# Shaping a minibinder for a histidine kinase

Our target is a histidine kinase from Actinomycetaceae, or possibly one domain of it: MSVSPSQTSPVTSTRLDRTLTDLHVDFRPSSTDDAVFTSLEQNAFYFWDLSHPDFFRIRAHWRGEAPDEDSRTELELVAAKINPVEFSPKLFIVPLADDEGYQLVAETTLIIADGVSDEQLTGFITRSVASIAEVLHALERQLPDMVTWDVDAPHEEDR

Our starting minibinder is this: MDYEGLSPEEIEEVLFEQMLEIYDRLVAEGASDEEILEEVRSFLRDVLQNNKGKPNYKALKKQAFYAWRRFRREKMPDA

The site is rich in acidic residues. A target helix bearing P144 and D145 leads into a loop through T148, W149 and D152. Two other loops contribute E65, P67 and D68, and the stretch from D98 to E100. The binder faces them with its second and third helices.

Every structure and binding outcome here is computed, and none has been measured. We compare each mutant with the template, meaning the best design so far.

## The two contacting helices

We begin with R45->D/K58->Y/R73->K. Binder R45, on helix 2, grazes target D150. On helix 3, K58 rests against target D98, and R73 forms a salt bridge with target D145. Per the model, these replacements probably impair recognition severely. No reliable pose emerges, and we keep the starting design. An aspartate beside an acidic loop may be repelled, but we cannot separate the three effects.

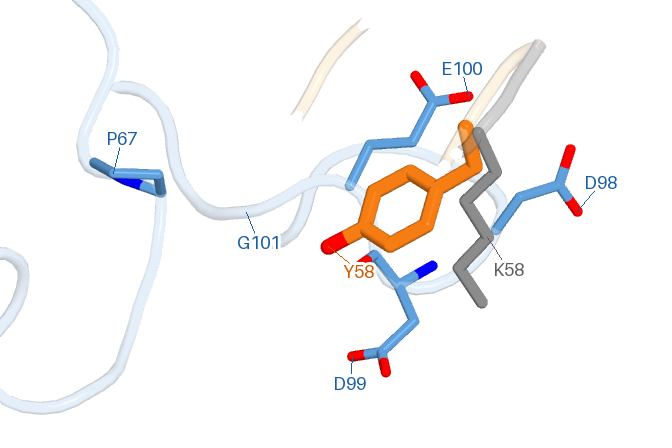
K58->Y is laid onto the earlier pose near target D98, D99 and E100, with the old side chain gray, the new one orange and target residues blue. Only one of the repeated predictions is pictured each time, with dashes for its possible hydrogen bonds; some don't hold up in repeat predictions, and the text doesn't count them.

Next comes E38->K/N50->D/F65->H. The first two positions, on helix 2, make no lasting target contact, while binder F65, on helix 3, lies against target P67, T148 and W149. With these replacements, the predicted interaction is greatly reinforced, and this becomes our template. K38 and D50 remain out of steady contact. H65 still touches target P67 and W149, and now hydrogen-bonds to target E65 and T148. A ring with polar nitrogens plausibly suits this partly polar spot, though the other replacements may contribute.

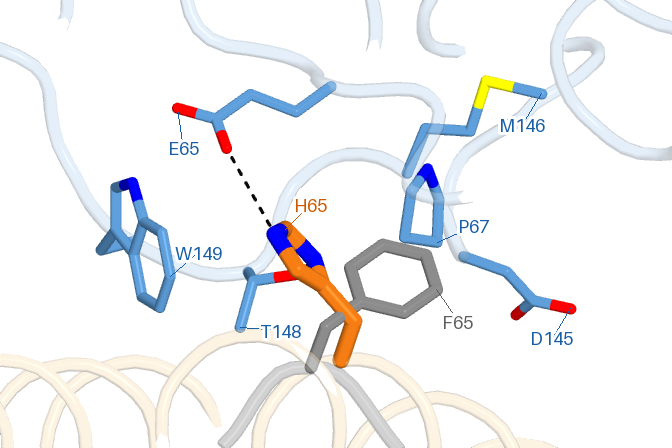
Here is F65->H among target E65, P67, T148 and W149.

## Around target D145

Now take R72->E. Binder R72 leans on target P144 and forms a salt bridge with D145. Set against the template, this mutant's predicted binding is judged far worse. The model cannot place it with confidence, probably because an attraction to D145 has turned into a repulsion.

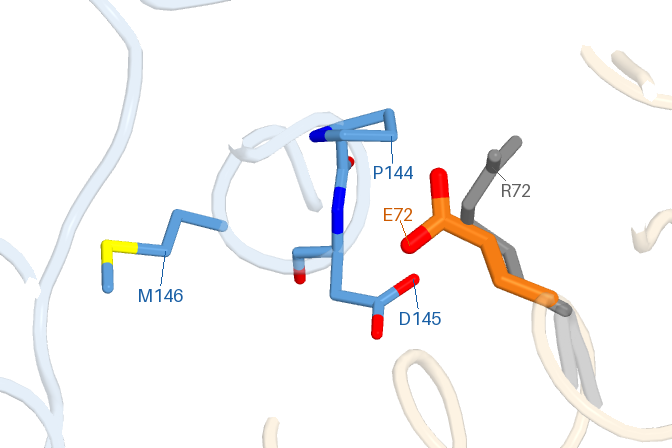
R72->E is overlaid on the earlier pose beside target P144 and D145.

What about R45->K/R72->K? In this template, the two binder arginines pair with target D152 and D145, respectively. With lysines there, predicted affinity falls steeply, and no dependable pose remains. Both charges are preserved, so arginine's reach or its broad hydrogen-bonding head may matter in at least one position.

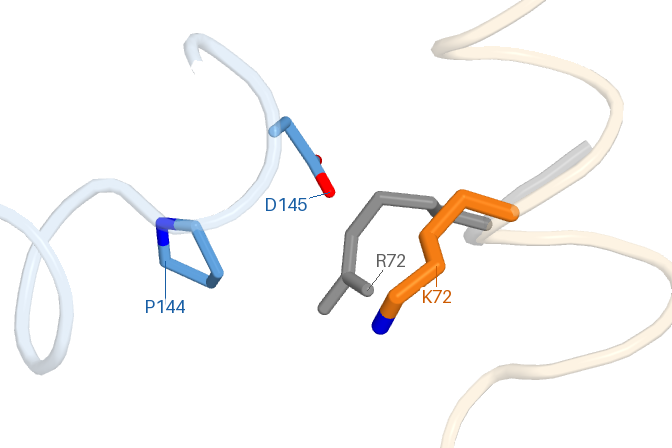
We see R72->K next to target P144 and D145.

R73->Y replaces the binder's other salt-bridge partner for target D145. Per the model, it probably impairs recognition badly. The binder adopts a different pose, with Y73 against target F47 and R59 and hydrogen bonds to target H61 and, through backbone, S51. The lost salt bridge may have helped fix the original orientation.

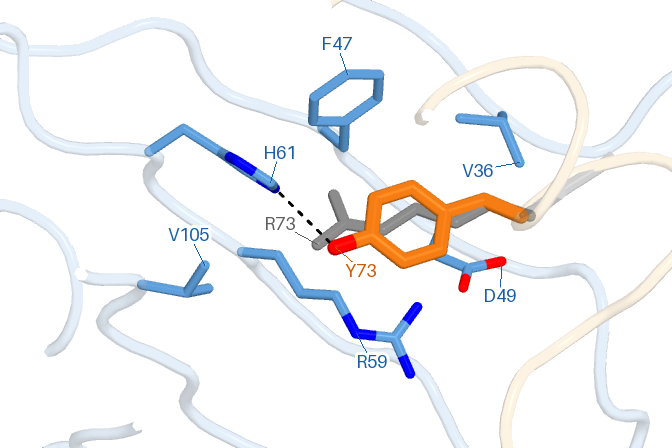
R73->Y appears near target F47, R59 and H61, with the old binder laid onto the new pose.

Consider Y57->Q/W68->R/R72->F. Binder Y57 has no steady partner. W68 covers target D145, V147 and T148, hydrogen-bonding to the backbone of the first two, and R72 pairs with D145. Due to these replacements, the modelled interaction is heavily undermined, with no trustworthy pose. Losing R72 is a reasonable suspect, given its earlier replacements, but it is not isolated here.

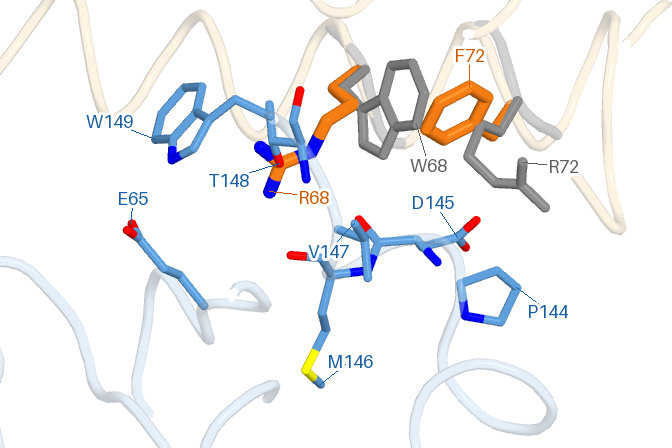
W68->R and R72->F sit on the earlier pose along target P144 to W149.

## Between target W149 and E65

A64->F changes a helix 3 alanine that only brushes target T148 and W149. Compared with the template, its computed binding is far worse. We get no convincing pose to inspect, but a rigid ring may be hard to accommodate here.

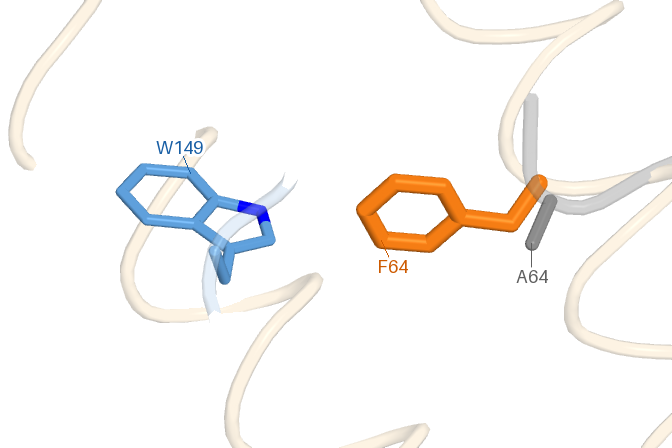
This is A64->F beside target W149.

In K61->N, the original binder lysine forms a salt bridge with target E65 and lies along W149. Through this one replacement, expected affinity drops sharply, and the placement becomes uncertain. Asparagine is short and neutral, so it probably cannot supply either contact.

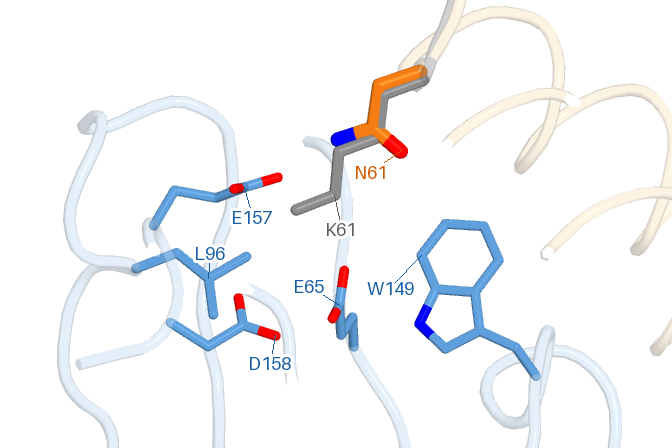
K61->N is placed on the earlier pose near target E65, L96 and W149.

Now we have H65->F/W68->F/R73->E. Binder H65 hydrogen-bonds to target E65 and T148, W68 to the target backbone, and R73 pairs with target D145. Per the model, the combination probably impairs recognition, so the template stands. F65 packs against target P67, S71, D145 and M146, F68 touches only D145, and E73 has no steady partner. Lost histidine hydrogen bonds and the reversed charge could both contribute.

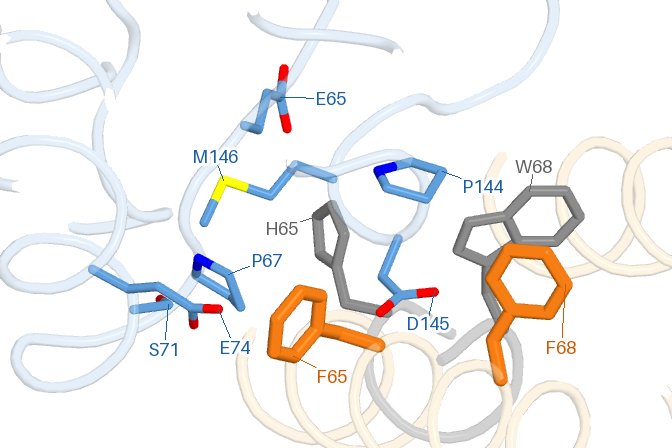
H65->F and W68->F are shown with target E65, P67, S71, D145 and M146.

K61->R/W68->F changes the binder lysine that meets target E65 and W149, and the tryptophan over target D145, V147 and T148. Due to this pair, the predicted interaction is reinforced, and we carry both forward. R61 keeps the lysine's contacts and adds a salt bridge to target D99. F68 keeps the packing without the backbone hydrogen bonds, so these seem dispensable here. Arginine's ability to span two acidic loops may explain the gain, although neither replacement is tested alone.

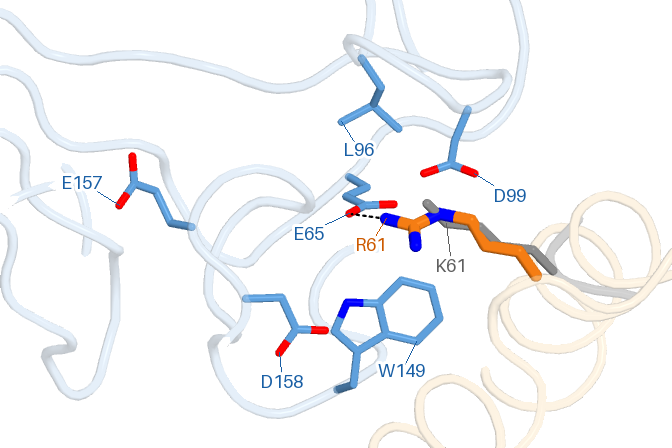
Here K61->R is drawn with target E65, D99 and W149.

A64->M returns to the binder alanine at the edge of target T148 and W149. Against the new template, its predicted binding is judged better, and we keep it too. M64 now packs against W149. Elsewhere, binder R41 gains backbone hydrogen bonds with target P144 and D150 but leaves T148, and binder Y66 loses its hydrogen bond to target D68. Flexible methionine can presumably fill a space that phenylalanine fits poorly.

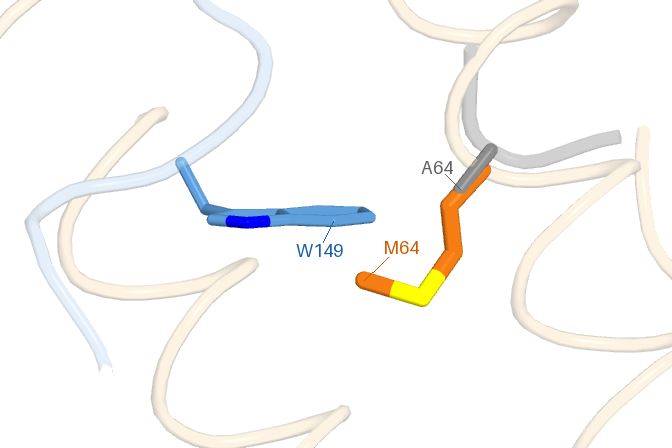
We see A64->M alongside target W149.

Then comes L48->W/M64->W/H65->Y. All three original binder residues touch target W149, and H65 also hydrogen-bonds to target E65 and T148. With these replacements, modelled affinity falls a long way. The pose shifts, and all three positions lose W149. W48 has no steady contact, W64 meets target T148, and Y65 moves to target P67, S71, D145 and M146. Together, the larger rings probably crowd this patch.

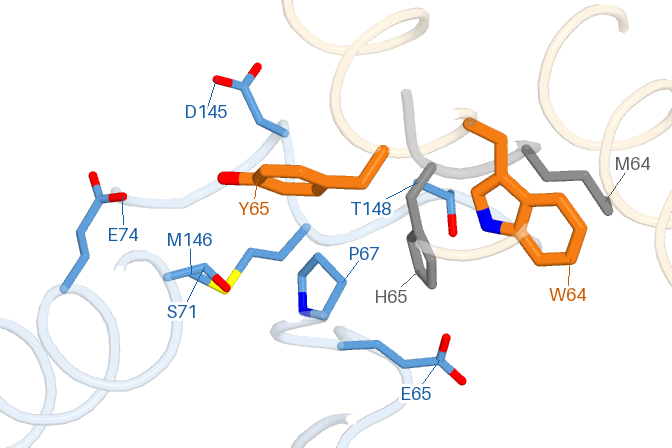
H65->Y and M64->W appear with target P67, S71, D145, M146 and T148.

## Along the acidic loops

On helix 2, we turn to R41->K/L48->F. Binder R41 hydrogen-bonds to the target backbone at P144, V147 and D150, and both R41 and L48 touch target W149. Per the model, this mutant probably recognizes the target far less well. F48 still meets W149, while K41 touches T148 and keeps only the V147 hydrogen bond. The thinner network suggests that arginine is valuable even near the like charge of target R63, though F48 may share the blame.

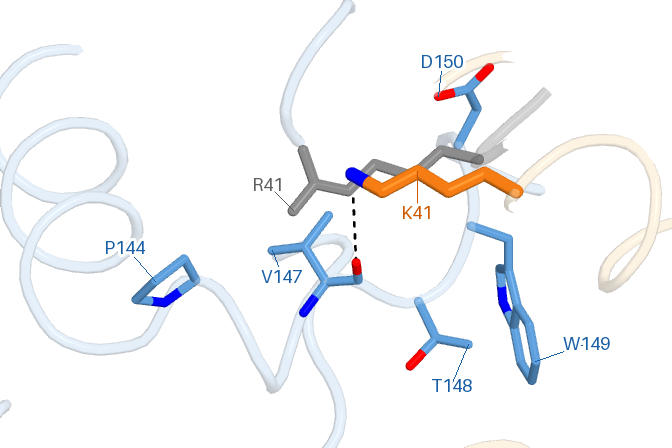
R41->K is shown against target P144 and V147 to D150.

In L44->F/R45->Y, binder L44 starts against target T148, while R45 lies along target D150 and D152 and hydrogen-bonds to the V151 backbone. Due to these replacements, the computed interaction is greatly undermined, leaving no credible pose. Added bulk, lost positive charge or both may be responsible.

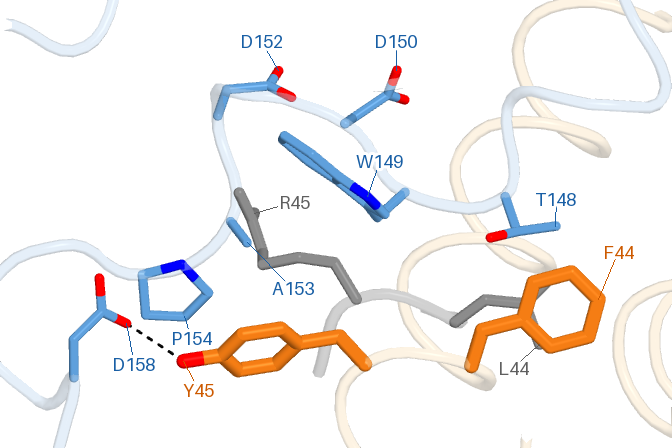
R45->Y and L44->F are drawn near target T148, W149, D150 and D152.

K58->N alters a helix 3 lysine that hydrogen-bonds to the backbone of target D98. Its predicted binding is judged about equivalent, and the template keeps K58. N58 makes the same bond, while binder R61 switches from target D99 to E100. The charge at position 58 therefore seems unnecessary.

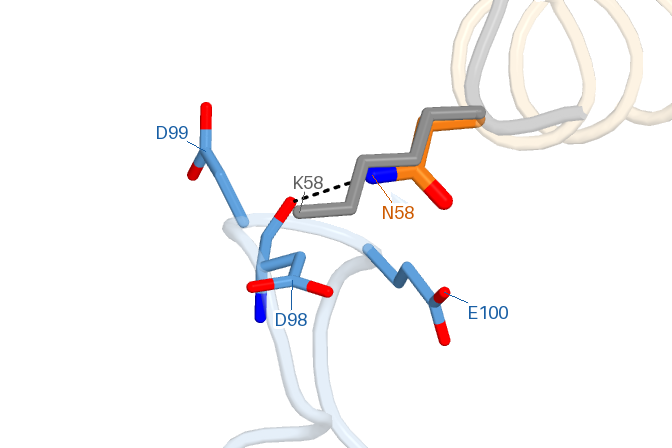
Here is K58->N by target D98, D99 and E100.

R41->N/R45->H replaces the two binder arginines that follow the target from P144 to D152. Through this change, predicted affinity falls steeply, and the model finds no assured placement. Shorter, largely neutral side chains probably lack the reach and charge that suit this stretch.

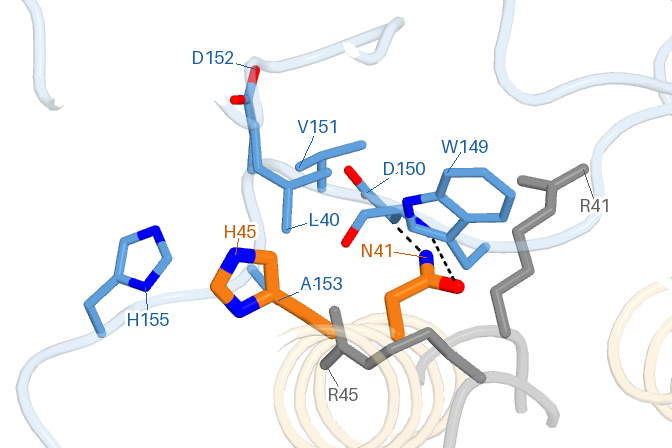
R41->N and R45->H appear along target W149 to A153.

With R45->L/R61->L, we replace the binder arginine beside target D150 and D152, and the one bridging target E65 and D99. Per the model, recognition is probably much impaired. No reliable pose emerges, and the template stays. Leucine cannot form salt bridges or side-chain hydrogen bonds, which likely makes it a poor partner for these acids.

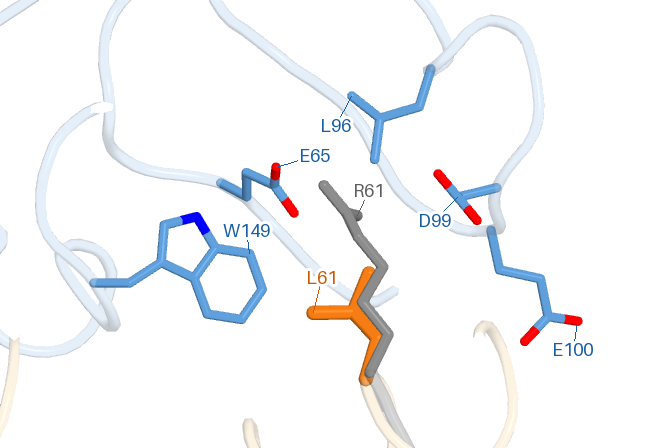
R61->L is laid onto the earlier pose near target E65, D99 and W149.

## The interface as a whole

The best design carries E38->K/N50->D/K61->R/M64 in place of A64/F65->H/W68->F, and it is predicted to bind far better than the start, with a confidently modelled interface. Its sequence is: MDYEGLSPEEIEEVLFEQMLEIYDRLVAEGASDEEILKEVRSFLRDVLQDNKGKPNYKALRKQMHYAFRRFRREKMPDA

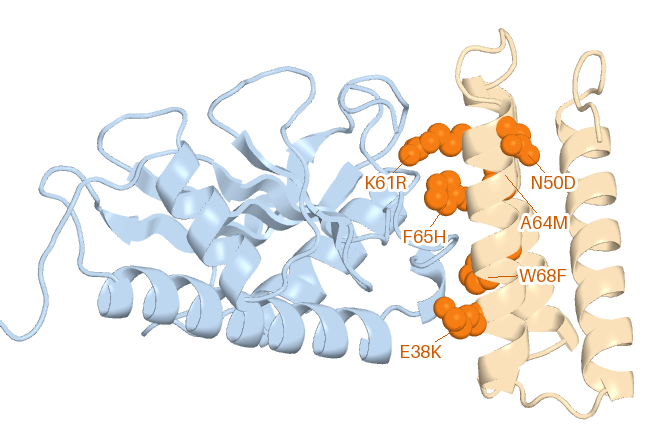
The final complex shows the target in pale blue and the binder in pale orange, with side chains that differ from the start as orange spheres.

So what does this target want? The predictions favor long, positive side chains facing its acids: binder R45 beside target D150 and D152, R61 between target E65 and D99, and R72 at target D145. They also favor keeping binder R41 for its bonds to the target backbone, and R73, although it has no steady contact in the final complex. Binder position 58 tolerates a neutral hydrogen-bonding residue.

Among these charges, they favor closely fitted packing: binder L48 and flexible M64 against target W149, L44 and F68 against target T148, and a histidine at binder position 65 that both packs and hydrogen-bonds. They argue against large rings at binder position 64, against trading the interface arginines for acidic or neutral residues, and against assuming that lysine can stand in for arginine.